# Designing a Minibinder Against a DUF309 Domain: Notes on Side-Chain Chemistry

The target is a DUF309 domain-containing protein from Bacteria.

Target sequence: MTKNKTEEDYLLDGIDLFNSRKFYAAHDSWEYLWTEYPLKDSLFIQGLIQLSVAYFHITNLNLTGSKNLFNKSLPKLKKFPSSHRNINVEEIIILAEKSLNKVIDIDKVNQFDWSLVPQIKLKK

Starting binder: SKEERKRIKKEIQEILRILLDYIERVSAKIEEAGGEGGVPKEEVERFKRTRKVFQALFEVYIELFL

The predicted pose of the binder on its target:
């Protein structure tokens, strides 16, 4: 059966991809959501896209691009409550800020501490 | 201009996908070979050039669309 994915499907697929460290694919899923659906919180989804791109840049040997995208993502995410779309946004922001600080302090991508990457958990 | 922007976006997305698929394939080949020395030098150099092209194009894409 061929079934069209819903708004929530694109969000959840992006979360699964992000948590699996498939950051380019995560941004792709969230970008489709952001572009093709009428969202009241489009800025939040854009913030998630940019966050995933920031981590993708680390995997793709681009520390400068990573810094730039963390700086674009963080202000957008900070406009939302600590819990938004059942996501712990506060935890994401804390770890993303630590990730940015690490990226600023290192010269090569192999010095990055991957434990600083958030796991995006849905509250039940 | 809105329709032209959408068409340009899709064209760049397709190019980025092709480049990334190639980059990931060669990266996996280098890893399995135990490093760059286990892969022909010309292929490693093409891989590095392709990665630079991908980065430049993706930076343009980010600026225009993300």

All structures and effects in these notes are computed, the effects coming from a model's scoring of the predicted interface; none has been tested by experiment.

## 1. L20H, I62F, L66M

The starting design is the first current lead. This mutant changes L20 in the binder's helix 1, I62 in helix 2 and L66 in the loop at the end of the chain. Together the changes are predicted to diminish binding, so the lead stays as it is.

H20 still touches the target's Y24 and F56, as L20 did. F62 leaves the target's V53 and L69 for Q46, I49 and Q50. M66 keeps its backbone H-bond to Q46 and its contact with E31, but trades I49 for W34. The mutant even gains an H-bond from the binder's Q13 to E31 and a salt bridge from R17 to D28. One plausible cost is the polar histidine between Y24 and F56, though the three changes cannot be separated.

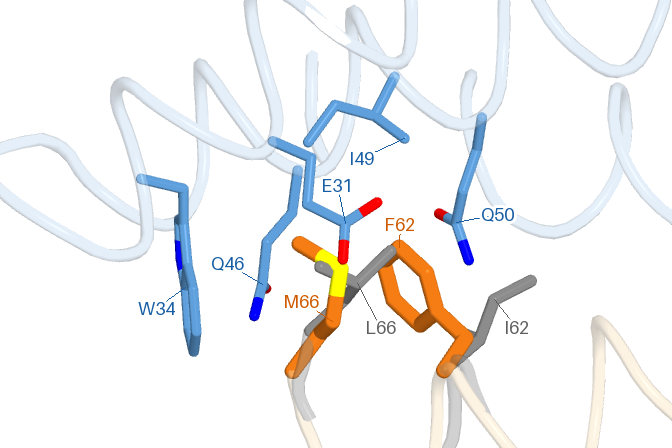
Close-up of L66M and I62F near target residues E31, W34, Q46, I49 and Q50, with the old side chains gray, the new ones orange and the target's blue; the old binder is laid onto the new pose. Dashes in these pictures mark polar contacts in a single prediction; the text follows the consensus of the predictions, so the two can differ.

## 2. F58Y, E59N, L66H

Two neighbors in helix 2 change here, F58 and E59, along with L66 in the end loop. Predicted affinity falls sharply, and the current lead is kept.

In the lead, F58 reaches the target's Y24, H27, V53, F56 and H57, more residues than any other binder side chain touches. E59 makes an H-bond to N62, and L66 rests against E31 and I49. The model finds no reliable placement for the mutant, so its new contacts cannot be read. Y58 and H66 both bring polarity to largely nonpolar contacts, which may contribute, but no single change can be blamed.

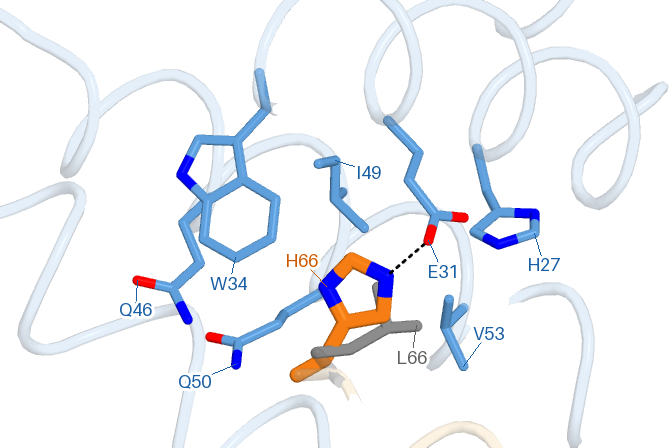
Close-up of L66H, with target residues H27, E31, W34, Q46, I49, Q50 and V53.

## 3. L20V, F65R

L20 in helix 1 becomes a smaller nonpolar residue, and F65, near the end of helix 2, becomes a charged one. The pair is predicted to be tolerated: affinity hardly moves, and the current lead remains.

V20 keeps L20's contacts with the target's Y24 and F56. F65 had only a marginal contact with W34; R65 lies against W34 and adds an H-bond to S42. The whole binder shifts slightly. K9, Q13 and I23 gain contacts with T35, E31 and N60, while F54 loses N60 and F58 loses Y24 and F56. These gains and losses may roughly cancel.

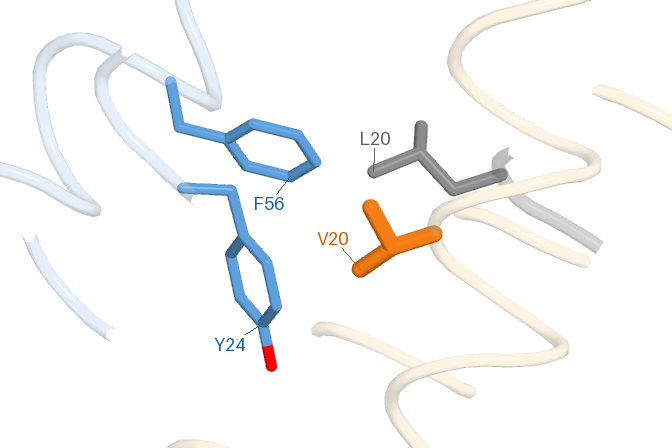
Close-up of L20V beside target residues Y24 and F56.

## 4. R17H, Q55L, E59N

This mutant alters R17 in helix 1 and two helix 2 residues, Q55 and E59. The combination is predicted to be damaging, and the lead does not change.

R17 had no steady contact, whereas H17 reaches the target's Y24 and makes an H-bond to D28. The losses are in helix 2. Q55 made an H-bond to the backbone of N60 and lay against N62; L55 only packs against N60. E59's H-bond to N62 disappears, leaving N59 with marginal contacts. F54 also loses N60, and F58 loses H57. A likely factor is that leucine's side chain cannot form H-bonds in this polar patch, but the changes were made together.

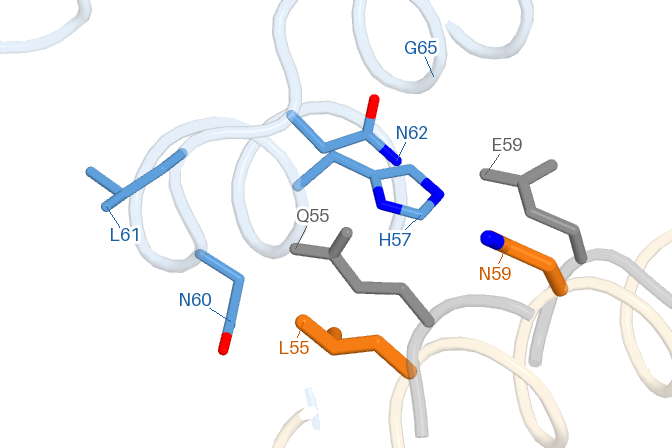
Close-up of Q55L and E59N, with target residues H57, N60, L61, N62 and G65.

## 5. F58I

A single change replaces the aromatic F58 of helix 2 with a branched, nonpolar isoleucine. It is predicted to be severely damaging, so F58 stays in the lead.

F58 contacts the target's Y24, H27, V53, F56 and H57. With I58 the model settles on no trustworthy pose, so we cannot say which of these contacts survive. Isoleucine is as water-avoiding as phenylalanine but smaller, and it has no ring. The inference is that this mostly aromatic pocket needs the ring's size and shape, not just a nonpolar surface.

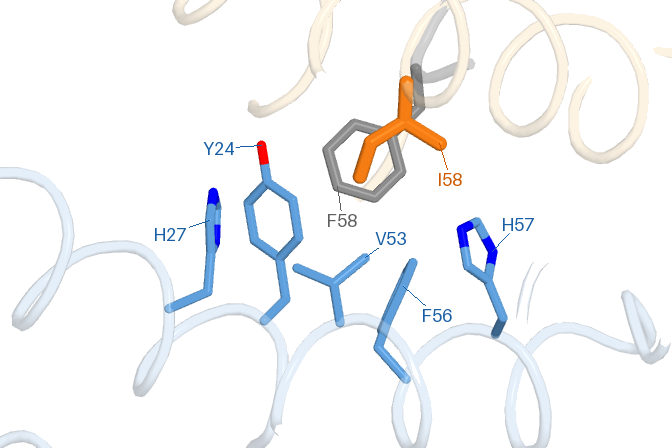
Close-up of F58I among target residues Y24, H27, V53, F56 and H57.

## 6. E59R

Here the negative charge of E59, in helix 2, is replaced by a positive one. Predicted affinity falls, though not drastically, and the current lead keeps E59.

E59 makes an H-bond to the target's N62. R59 has no lasting contact with the target at all. Since this is the only change, the lost polar contact is a reasonable explanation for the modest drop.

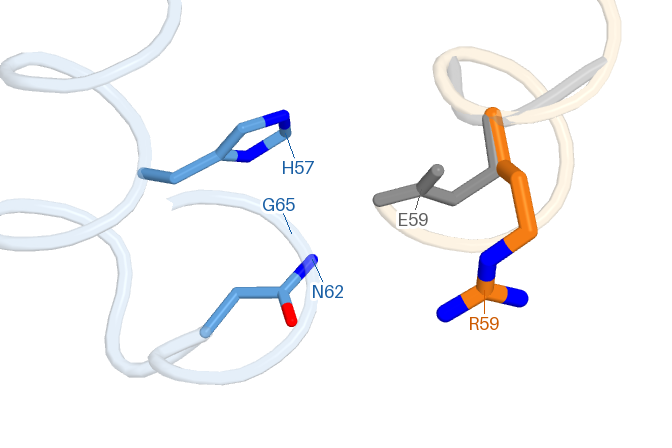
Close-up of E59R near target residues H57, N62 and G65.

## 7. L16F, R17K, L66N

Two adjacent helix 1 residues, L16 and R17, change together with L66 in the end loop. The mutant is predicted to bind far less well, and the lead carries on unaltered.

L16 only grazes the target's Y24, and R17 has no steady contact, so neither had much to lose. L66 had more: packing against E31 and I49, plus a backbone H-bond to Q46. The model gives no dependable pose for the mutant. A polar asparagine facing I49 is a plausible weak point, as histidine was in mutant 2, but in both cases other changes came along.

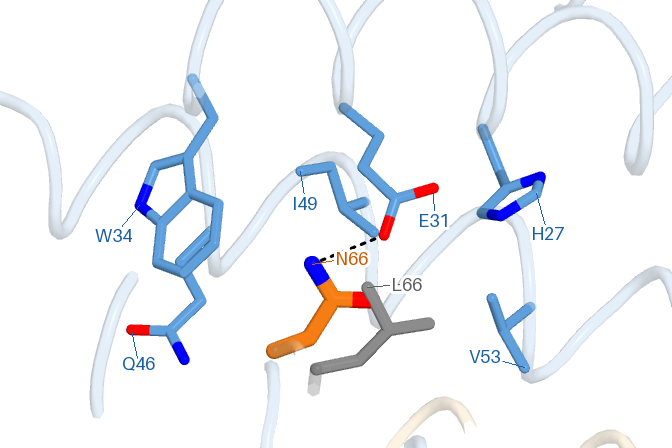
Close-up of L66N, with target residues H27, E31, W34, Q46, I49 and V53.

## 8. F54A

F54, in the middle of helix 2, is cut back to alanine. This one change is predicted to diminish binding severely; the lead retains F54.

F54 packs against the target's Y24, F56 and N60. Alanine keeps only a single methyl group, too small to fill the same space, and the model loses confidence in where the binder sits. The most direct inference is that the missing bulk leaves Y24 and F56 poorly covered.

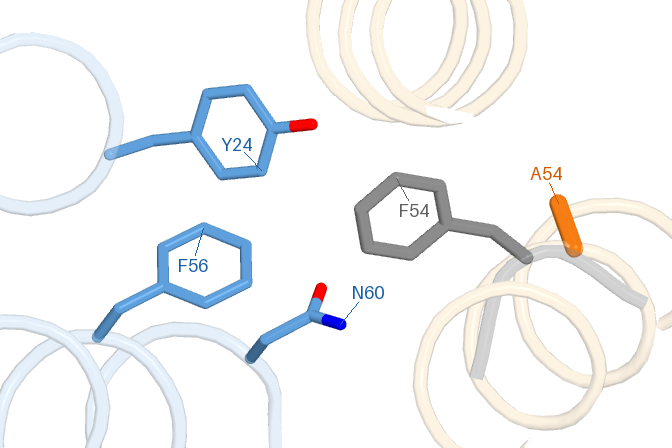
Close-up of F54A near target residues Y24, F56 and N60, with the variant laid onto the earlier design's pose.

## 9. F54V

The same position is tried again, this time with valine, which is larger than alanine but still smaller than phenylalanine. The predicted loss is again large, and F54 remains in the current lead.

As before, the contacts at stake are the target's Y24, F56 and N60, and again no reliable pose emerges. Valine is nonpolar, so polarity is not the problem. Taken with F54A, the result suggests that a partial refill is not enough and that this site wants a full-sized side chain.

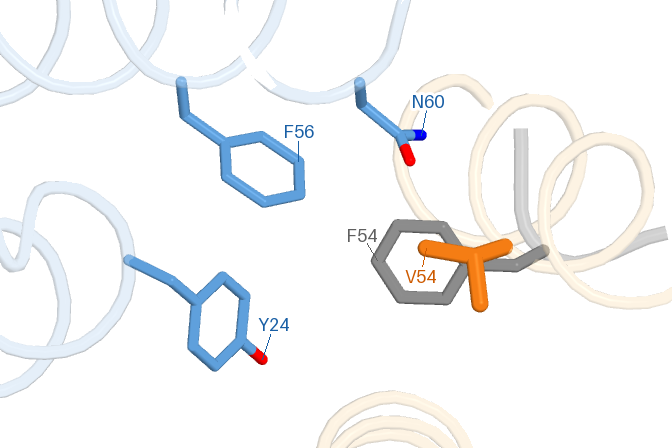
Close-up of F54V near target residues Y24, F56 and N60.

## 10. Y61R

Y61, in helix 2, gives way to a long, positively charged arginine. The change is predicted to be highly damaging, and the lead keeps its tyrosine.

Y61 both packs against the target's E31 and makes an H-bond to it. On paper, arginine should suit an acidic partner, yet the model finds no confident placement. The contacts do not explain why. One possibility is that losing the aromatic ring costs more than the added charge can return.

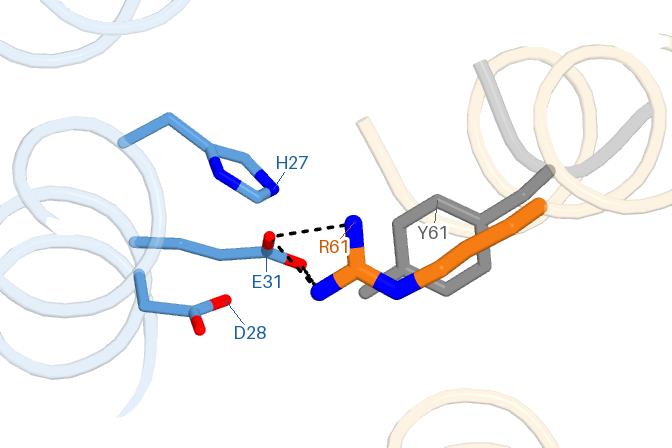
Close-up of Y61R near target residues H27, D28 and E31.

## 11. K10E, Q55N, E59K

K10 in helix 1 and Q55 and E59 in helix 2 all change. The set is predicted to be neutral, so the current lead is not replaced.

Position 10 has no steady contact before or after. Q55 made an H-bond to the backbone of the target's N60 and packed against N62; N55 keeps an H-bond to N60. K59, like R59 earlier, loses the H-bond to N62, and F54 loses its contact with N60. Asparagine, unlike leucine, can still form H-bonds at position 55, which may help offset the losses.

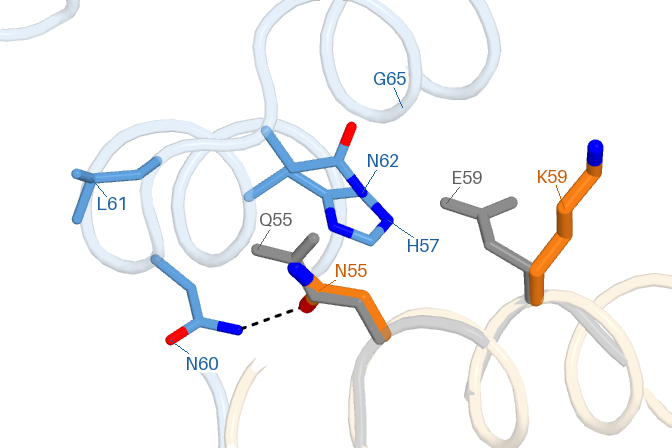
Close-up of Q55N and E59K, with target residues H57, N60, L61, N62 and G65.

## 12. Q13R, Q55N

Q13 in helix 1 gains a positive charge, and Q55 in helix 2 is shortened by one carbon. Predicted affinity rises, and this mutant becomes the new current lead.

Q13 had only a slight contact with the target's E31; R13 forms salt bridges with both D28 and E31. N55 makes H-bonds to N60, including its backbone. R51 now also touches N60, while F54 no longer does. Placing a positive charge beside two acidic residues is the likeliest source of the gain, since Q55N was also present in the neutral mutant 11. Still, Q13R was never tried alone.

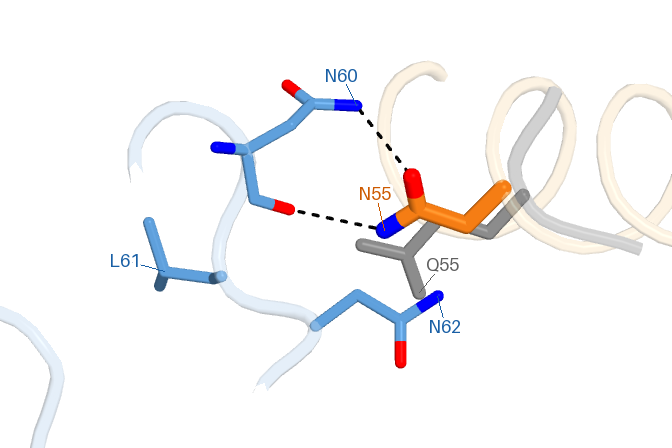
Close-up of Q55N near target residues N60, L61 and N62.

## 13. F54Y, Y61R

Both changes fall in helix 2: F54 gains a hydroxyl group, and Y61 again becomes arginine. The pair is predicted to be strongly damaging, leaving the lead as it was.

In this lead, F54 packs against the target's Y24 and F56, and Y61 both packs against E31 and makes an H-bond to it. The mutant has no trustworthy pose. Y61R alone had the same large effect in the earlier lead, so it may account for the whole loss. Whether F54Y would be acceptable by itself remains open.

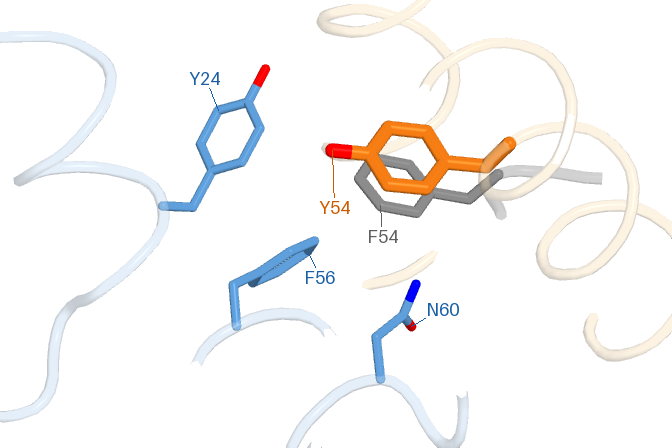
Close-up of F54Y near target residues Y24, F56 and N60.

## 14. L66V

The last residue, L66 in the end loop, is trimmed to valine. This lone change is predicted to be advantageous, and the mutant is adopted as the current lead.

V66 keeps the backbone H-bond to the target's Q46 and its packing against I49, but gives up E31. Elsewhere, N55 packs against N62 and E59 makes an H-bond to it, while I62 loses L69. The smaller side chain remains nonpolar, as suits I49, and the new contacts with N62 may supply the benefit.

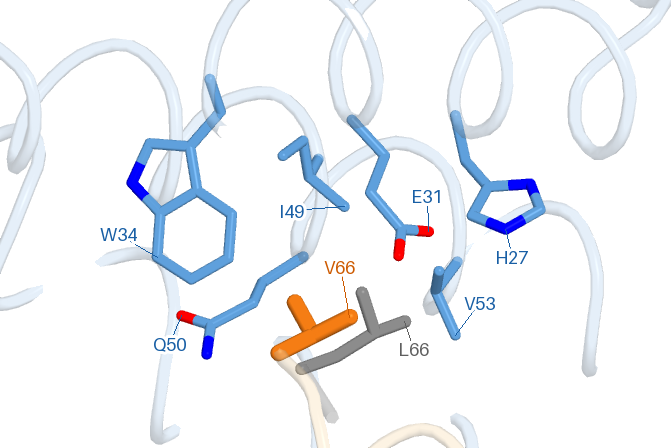
Close-up of L66V, with target residues H27, E31, W34, I49, Q50 and V53.

## 15. R51L

R51, in helix 2, loses its charge and becomes leucine. Predicted affinity drops steeply, so R51 stays in the lead.

Both R51 and L51 pack against the target's N60 and L61, and F54 even regains N60. The listed contacts therefore do not explain the size of the loss. What clearly differs is the positive charge and the ability to form H-bonds, so the tentative lesson is that this position needs more than a nonpolar surface.

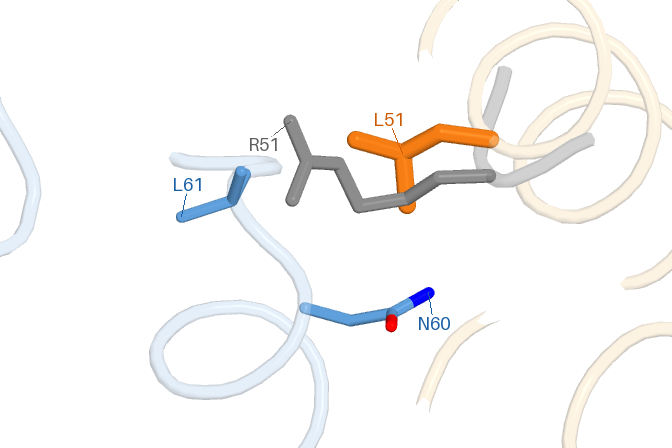
Close-up of R51L beside target residues N60 and L61.

## 16. E24Q, V66I

E24 in helix 1 loses its charge, and V66 in the end loop grows by one carbon. The two are predicted to be tolerated, with no real shift in affinity, and the lead is unchanged.

Position 24 has no steady contact either way. I66 matches V66, with a backbone H-bond to the target's Q46 and packing against I49. E59 loses its H-bond to N62, and I62 loses V53. Valine and isoleucine are both branched and nonpolar, which fits the similar result.

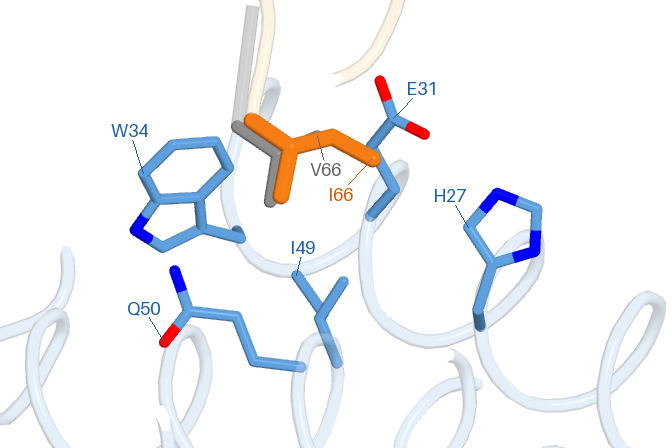
Close-up of V66I, with target residues H27, E31, W34, I49 and Q50.

## 17. K6R, F47L, V66I

V66I returns, now with K6R in helix 1 and F47L in helix 2. The trio is predicted to boost binding, and it becomes the new current lead.

Neither position 6 nor position 47 has a steady contact with the target, before or after. I66 packs against E31 as well as I49 and keeps the backbone H-bond to Q46. R51 gains an H-bond to N60, while E59 loses N62 and I62 loses V53. The extra contacts of I66 and R51 may help, but the credit cannot be divided among the three changes.

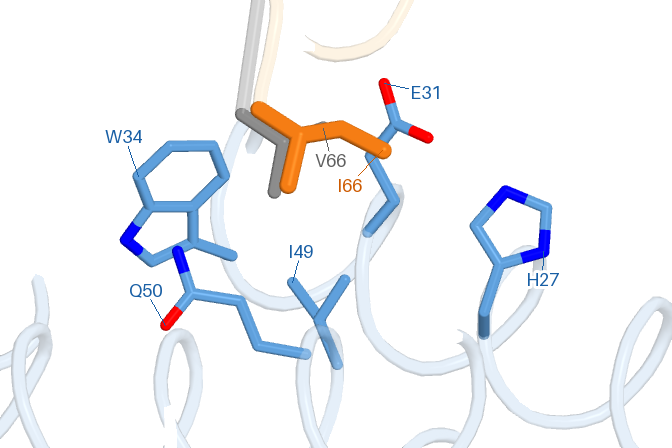
Close-up of V66I, with target residues H27, E31, W34, I49 and Q50.

## 18. L20I, Y61F

L20 in helix 1 is swapped for its isomer isoleucine, and Y61 in helix 2 loses its hydroxyl group. Together they are predicted to be severely damaging, and the lead stands.

I20 keeps the target's Y24 and F56. F61 still packs against E31 but can no longer make the H-bond to it. K9 gains an H-bond to T35, and I66 loses E31. The missing H-bond at an acidic residue is the clearest suspect, although L20I may share the blame.

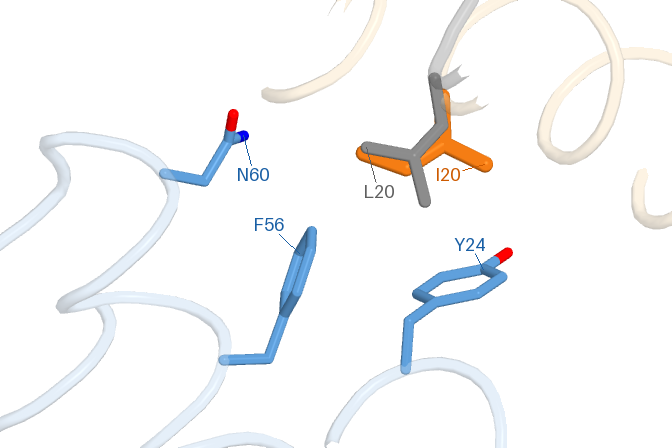
Close-up of L20I near target residues Y24, F56 and N60.

## 19. Y61H

Y61 is changed once more, on its own, to histidine: a smaller ring that can still form H-bonds. It is predicted to be neutral, so the current lead keeps Y61.

H61 retains the H-bond to the target's E31 but not the packing against it, and R13 loses its salt bridge with E31. Despite those losses, affinity is predicted to hold. This fits the idea that an aromatic ring able to H-bond with E31 is what matters here.

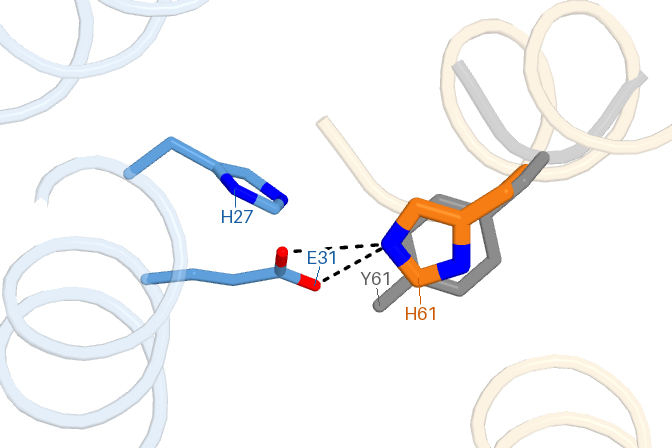
Close-up of Y61H near target residues H27 and E31.

## The overall best design

The best design is the lead set by mutant 17. It differs from the start by K6R, Q13R, F47L, Q55N and L66I, the last reached by way of valine. Its predicted affinity is far above that of the starting design, and the model is confident in its interface.

Final binder: SKEERRRIKKEIREILRILLDYIERVSAKIEEAGGEGGVPKEEVERLKRTRKVFNALFEVYIELFI

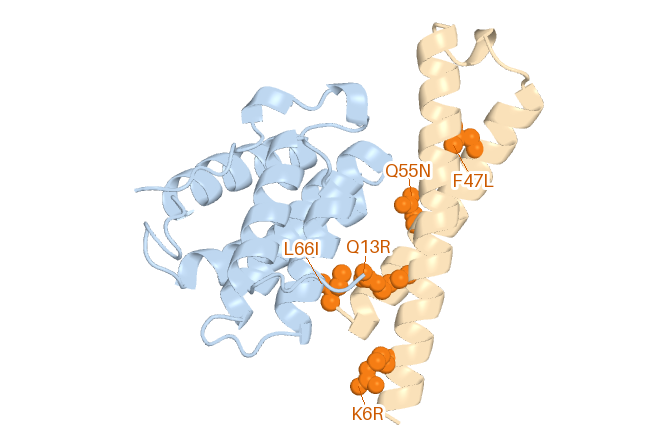
The whole final complex, with the target pale blue, the binder pale orange, and the side chains that differ from the start shown as orange spheres.

## What this target wants from a binder

The predictions favor a large aromatic core in helix 2. F58 sits among the target's Y24, H27, V53, F56 and H57, and F54 covers Y24 and F56. Smaller nonpolar side chains at either position are predicted to be very costly. Tyrosine was tried at both only alongside other changes, so it remains a doubtful choice, not an excluded one. At position 20, a nonpolar residue facing Y24 and F56 looks suitable; valine appeared in a tolerated pair.

Around the acidic D28 and E31, the predictions favor positive charge from helix 1, supplied by K9 and probably R13. Position 61 is different: an aromatic ring that can H-bond with E31 seems best, and arginine is to be avoided.

Near N60 and N62, polar side chains are the better choice. Asparagine serves well at position 55, and R51 should be kept. E59 is preferable to arginine, although its H-bond to N62 can be lost without a penalty when other changes accompany it.

At position 66, a branched nonpolar residue is favored against I49. Polar replacements there appeared only in mutants that fared badly, always with other changes, so caution is advised rather than certainty.